Student: The target is an acyl carrier protein from Mycobacteriales: MNDLQGAEDRVRGALNTALAGKVDLSGLGASDNLFDAGMTSHQTVQVMLALEDEFDVEFPDDRLNKATFSSIGSMVEALKDLA

The starting binder is this nanobody, numbered sequentially along its chain: QVQLQESGGGLVQAGGSLRLSCAASERKSGPRMVGWFRQGPGKEREFAAAIVISFGVTYYADSVKGRFTISRDNDKNTVYLQMNSLKPDDTAVYYCAAPPRLTEGFYPNGRGYDYWGQGTQVTVSS

Modelled complex:
Amino acid sequence: MNDLQGAEDRVRGALNTALAGKVDLSGLGASDNLFDAGMTSHQTVQVMLALEDEFDVEFPDDRLNKATFSSIGSMVEALKDLA
Amino acid sequence: QVQLQESGGGLVQAGGSLRLSCAASERKSGPRMVGWFRQGPGKEREFAAAIVISFGVTYYADSVKGRFTISRDNDKNTVYLQMNSLKPDDTAVYYCAAPPRLTEGFYPNGRGYDYWGQGTQVTVSS
């Protein structure tokens, strides 16, 4: 049940890969807004795909929205419900 | 399994417009994205445009940017390619295509498209 911390670490890894360093994650907490930090809608597609690959899941349509991808925390929460 | 059917091709004068449609069918849900590709006489098939259905995010080849617009209907079952300012070089068979699944490292403009329509001919006369 410490998978929540492990999930955050895996999400951060997937974000670094998907965003290719174009968004600096090092100073961002789990609740900080990624769109405010410069993540674009095209990058959100890459993030979604990286997360699906990392966690071997497929996001349902009702999770494919800006709220789900707005922060590391919201991504972890969405993945926890699927995993 | 996705089945794709293009429509809207035809003969048009240079400078004219056509709107292509790609109807997608599946028992439970449509594809997560659709791409349009084209193959002109004596040329390799090339990417034209794509849309990620759920987000509405679009991608275009440089050769069509500003002239072609890809969109989807409200129920997301049909994808359109609006082609304006057509040139003779746009003459081609146009195919819509869909991947079975989007995967990490996917780029909409090149690979992973396993499902293809039969194609619709667009001929642009000078």

How does it sit?

Tutor: Mostly on CDR2. Binder V52, S54, F55, V57 and Y59 cover a patch around target H42, V45 and L64, and T58 makes a backbone hydrogen bond to H42. In CDR1, R32 forms salt bridges with target E52 and E58, while CDR3's E104 lies against target D53. All structures and binding outcomes here are computed, not measured.

Student: What does F55W do in CDR2?

Tutor: Predicted binding is much weaker, and the mutant has no reliable pose. F55 nestles among target T44, V45, M48, L64, N65 and F69, where tryptophan's double ring is probably too bulky.

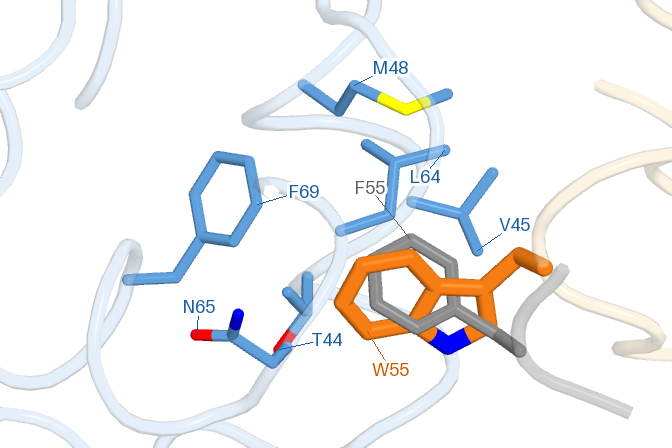
F55W beside target V45, M48, L64 and F69, with the old side chain gray, the new one orange and target residues blue. Here and below, any dashes link polar atoms that lie close in one sampled model; the text goes by what most predictions agree on, which may be fewer bonds.

Student: And V57T+L102G?

Tutor: Again, far weaker predicted binding, with no dependable placement. V57 rests on target S41, H42 and V45, and threonine swaps one of its methyls for a hydroxyl. CDR3's L102 only grazes target M48, L49 and E52, and glycine removes that side chain. Either mutation could be responsible.

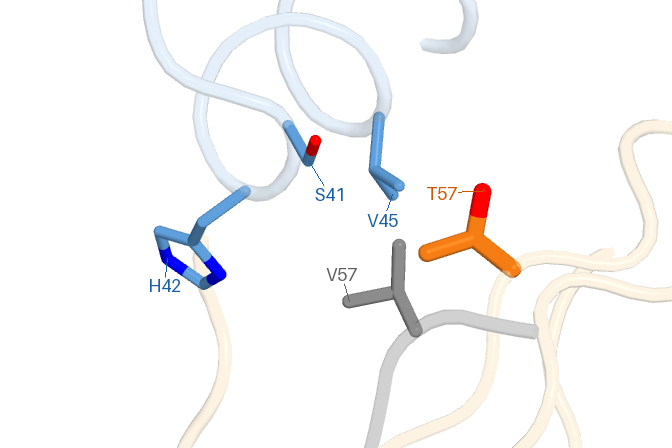
V57T with target S41, H42 and V45.

Student: What about Y59R?

Tutor: Binding is predicted to be much weaker. The tyrosine lies against target H42, and a flexible, charged arginine may be a poor substitute for its ring. The mutant's position is too uncertain to tell.

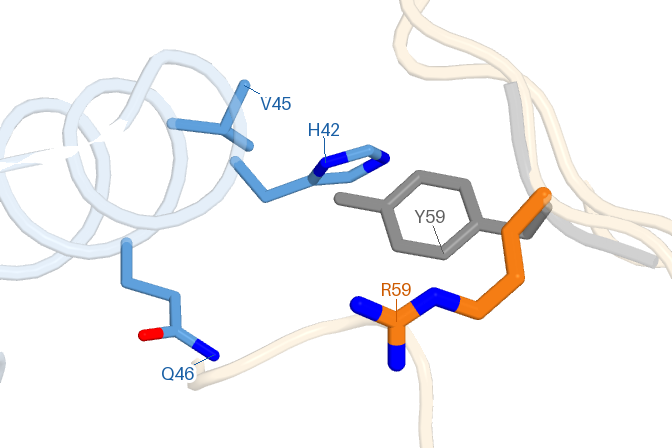
Y59R near target H42, V45 and Q46.

Student: How does F55L fare?

Tutor: Predicted binding is stronger, so this becomes the parent sequence. Leucine keeps target V45, L64 and N65 but gives up T44, M48 and F69, and binder R32 loses touch with M48. Since contacts shrink, I infer that a smaller hydrophobic side chain fits more comfortably.

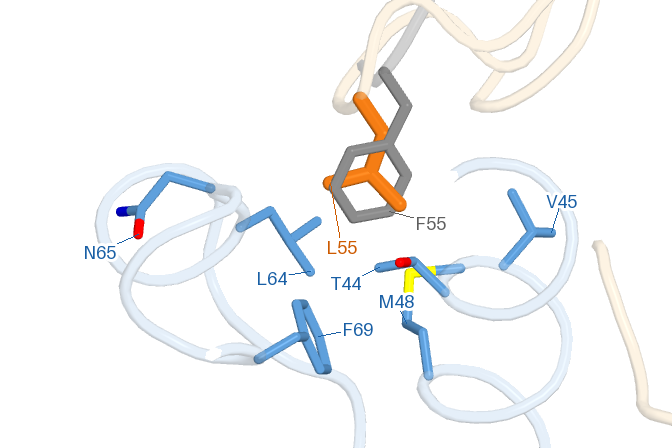
F55L among target T44, V45, M48, L64, N65 and F69.

Student: And Y59R, now alongside L55?

Tutor: It again makes predicted binding far weaker, with no trustworthy pose. Tyrosine's contact with target H42 seems to matter whether position 55 holds phenylalanine or leucine.

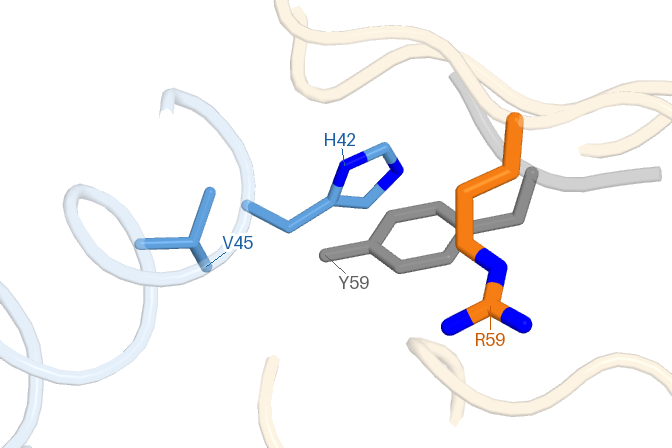
Y59R beside target H42 and V45.

Student: What happens with P31L+S54A?

Tutor: This mutant has stronger predicted binding and takes over as the parent sequence. Position 31, in CDR1, has no lasting target contact before or after. Alanine 54 touches target L64 as serine did, and binder L55 now reaches target F69. Dropping a hydroxyl beside a leucine plausibly helps, but replacing proline could also reshape CDR1, so the credit stays shared.

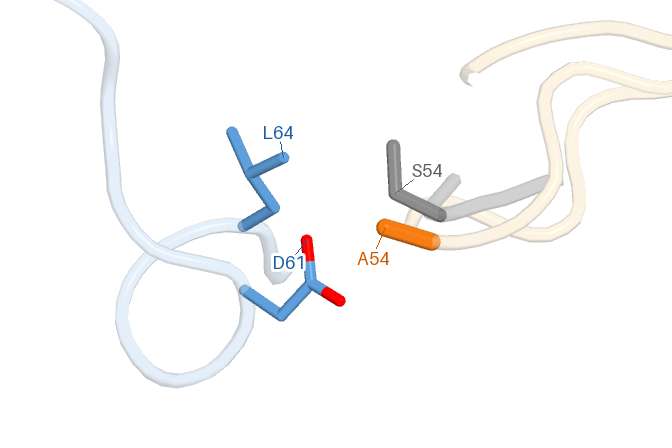
S54A near target D61 and L64.

Student: And P100K+E104P, in CDR3?

Tutor: Predicted binding comes out stronger, and both mutations join the parent sequence. Neither residue at 100 holds a steady contact. E104 touches target A50 and puts a negative charge near D53, whereas proline lies against L49 and D53 uncharged. Relief of repulsion is a reasonable guess, though moving a proline may also alter the loop.

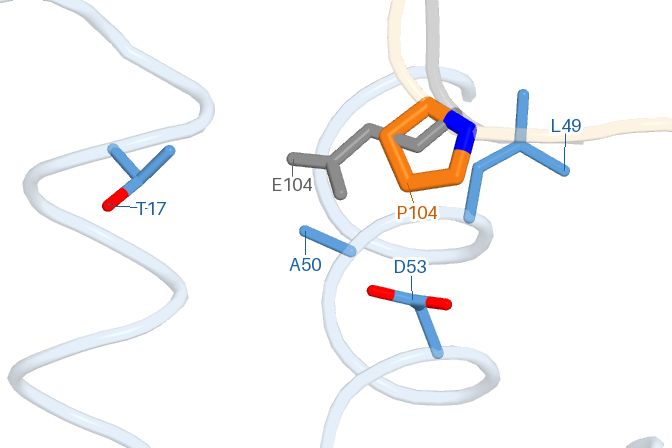
E104P with target L49, A50 and D53.

Student: What about L55S+T103R?

Tutor: Much weaker predicted binding, without a convincing pose. L55 leans on target L64 and N65, and small, polar serine probably leaves that patch poorly covered. T103 just brushes target L49, so a long, charged arginine there could also contribute.

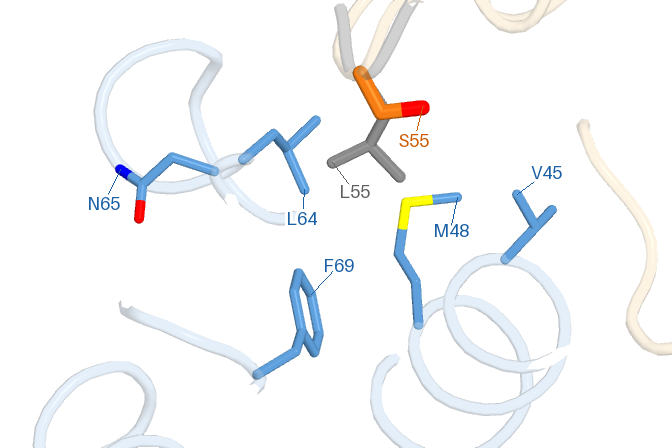
L55S laid onto the earlier design's pose, with target V45, M48, L64, N65 and F69.

Student: How about K28T+R101E?

Tutor: Predicted binding is essentially unchanged, and the parent sequence stays. Neither position, in CDR1 and CDR3 respectively, engages the target steadily before or after, which may be why even a charge reversal is tolerated.

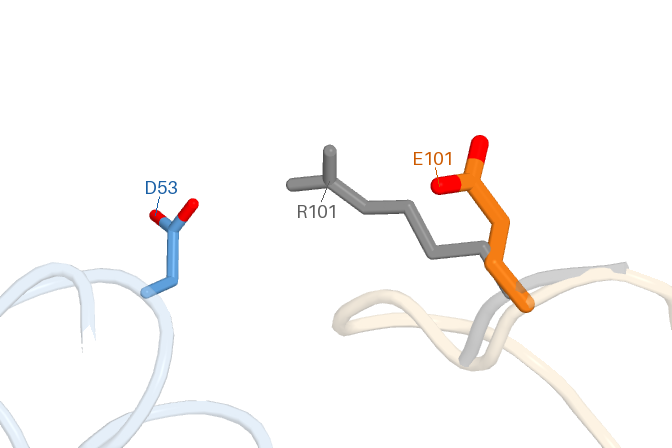
R101E with target D53.

Student: And L55F+L102G?

Tutor: The prediction is for far weaker binding. Phenylalanine regains its broad contact with target T44, V45, M48 and F69, but glycine loses L102's contact with target L49, and binder F106's backbone hydrogen bond to target Q46 disappears. Phenylalanine already trailed leucine by itself, so glycine's share is unclear.

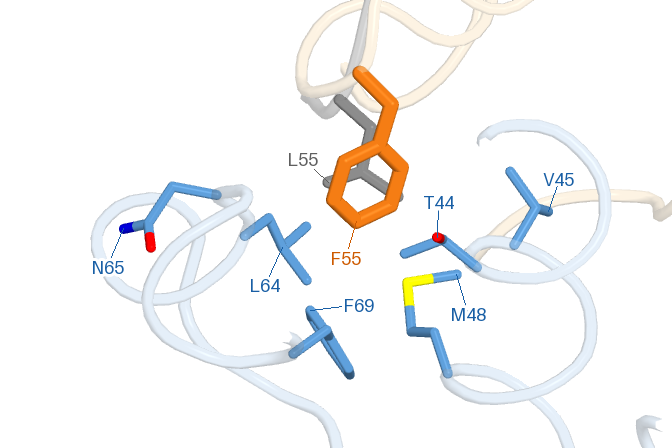
L55F among target T44, V45, M48, L64, N65 and F69.

Student: What does V57G+L102I do?

Tutor: It leaves predicted binding much weaker and the pose unresolved. Glycine removes the side chain covering target S41, H42 and V45. Isoleucine stays hydrophobic but branches closer to the backbone, which might disturb position 102's fit against target L49. Their effects can't be separated.

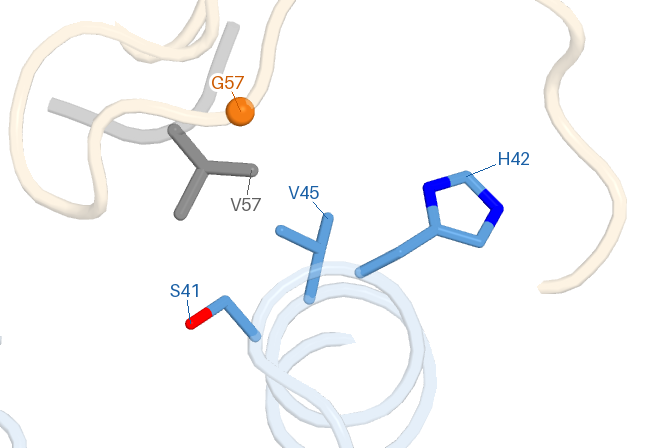
V57G beside target S41, H42 and V45.

Student: And V57H+P104H?

Tutor: Far weaker binding is predicted, with no settled pose. Larger, more polar rings replace valine against target S41, H42 and V45, and proline against L49 and D53. Every mutant altering V57 fares badly, suggesting a snug site, but each carries a second mutation.

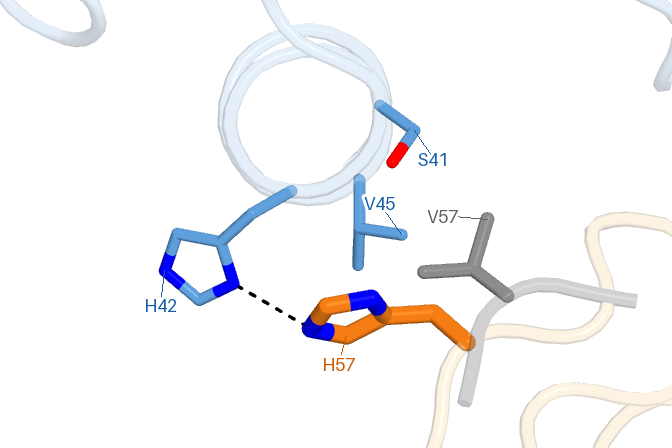
V57H beside target S41, H42 and V45.

Student: What about K28T alone?

Tutor: Predicted binding stays about the same, so it isn't kept. Neither lysine nor threonine makes a stable target contact. This suggests that R101E was also close to neutral in the earlier pair.

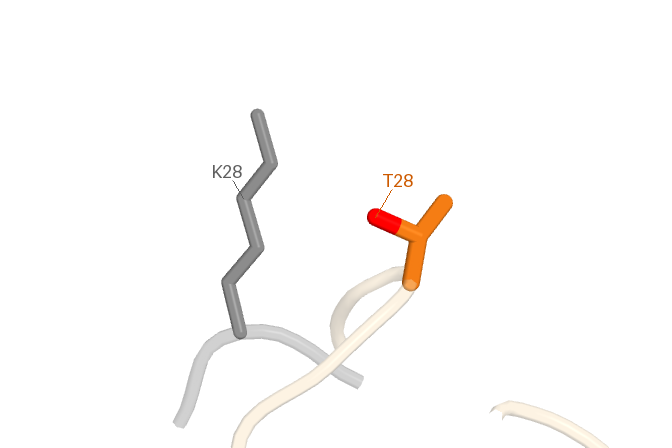
K28T, with the old binder laid onto the new pose and no target residue close enough to draw.

Student: How does R32G+T58I turn out?

Tutor: Predicted binding is much weaker. Glycine gives up R32's salt bridges to target E52 and E58, while isoleucine 58 preserves the backbone hydrogen bond to target H42. The lost charge pairing is the likelier cause, though isoleucine's own effect isn't isolated.

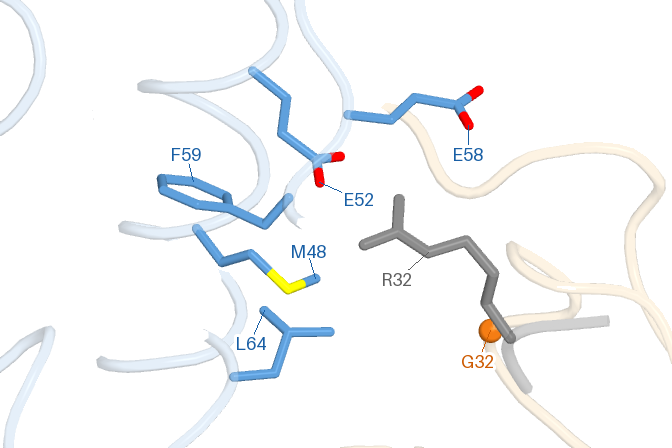
R32G near target M48, E52, E58 and L64.

Student: And K28S+G112K?

Tutor: There is no appreciable change in predicted binding, and neither mutation is carried forward. Position 28 and CDR3's 112 lack persistent target contacts in both versions, so the new lysine apparently finds no acidic partner.

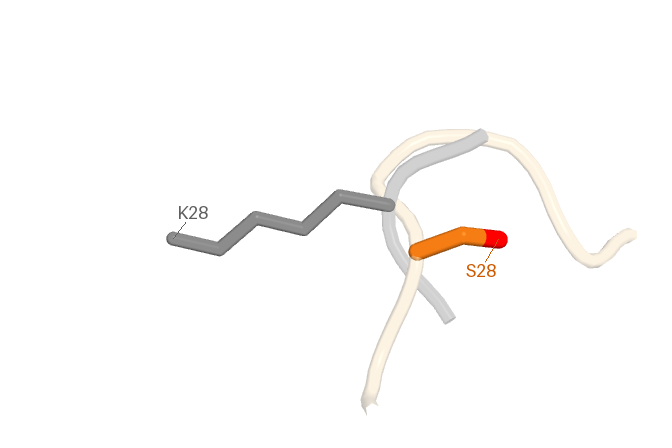
K28S, with no target residue close enough to draw.

Student: What about A54F+Y59L?

Tutor: Predicted binding becomes far weaker, and no credible pose emerges. Phenylalanine may crowd target L64, where alanine fits, and leucine removes the aromatic ring from beside target H42. Either could explain it.

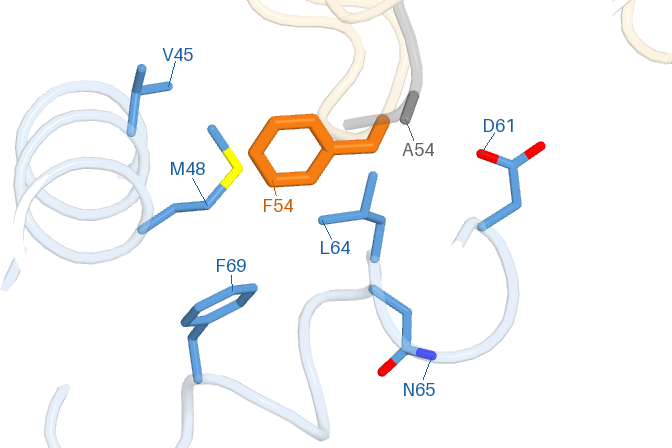
A54F with target M48, D61, L64, N65 and F69.

Student: Which design is best overall?

Tutor: The one carrying P31L+S54A+F55L+P100K+E104P. Its predicted binding is far stronger than the starting design's, and its interface is modelled with confidence.

Its sequence is: QVQLQESGGGLVQAGGSLRLSCAASERKSGLRMVGWFRQGPGKEREFAAAIVIALGVTYYADSVKGRFTISRDNDKNTVYLQMNSLKPDDTAVYYCAAPKRLTPGFYPNGRGYDYWGQGTQVTVSS

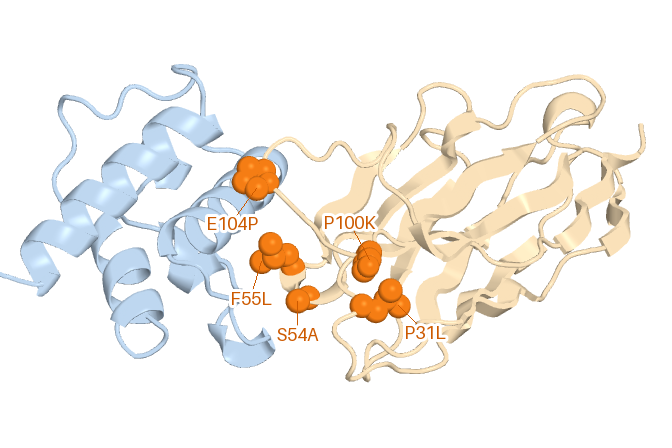
The final complex, with the target pale blue, the binder pale orange and side chains that differ from the start as orange spheres.

Student: So what does this target want from a binder?

Tutor: The predictions favor compact hydrophobic side chains in CDR2: alanine at 54 against target L64, leucine at 55 against L64 and N65, and valines at 52 and 57 over V45. Target H42 takes Y59's ring and a backbone hydrogen bond from T58. R32 supplies positive charge for target E52 and E58. In CDR3, L102 and uncharged P104 cover target L49, and F106's backbone bonds to target Q46.

They most clearly disfavor large aromatics at 55 and arginine at 59. On the less direct evidence of paired mutations, they also argue against bulk at 54, serine at 55, replacing R32, V57 or L102, and negative charge near target D53.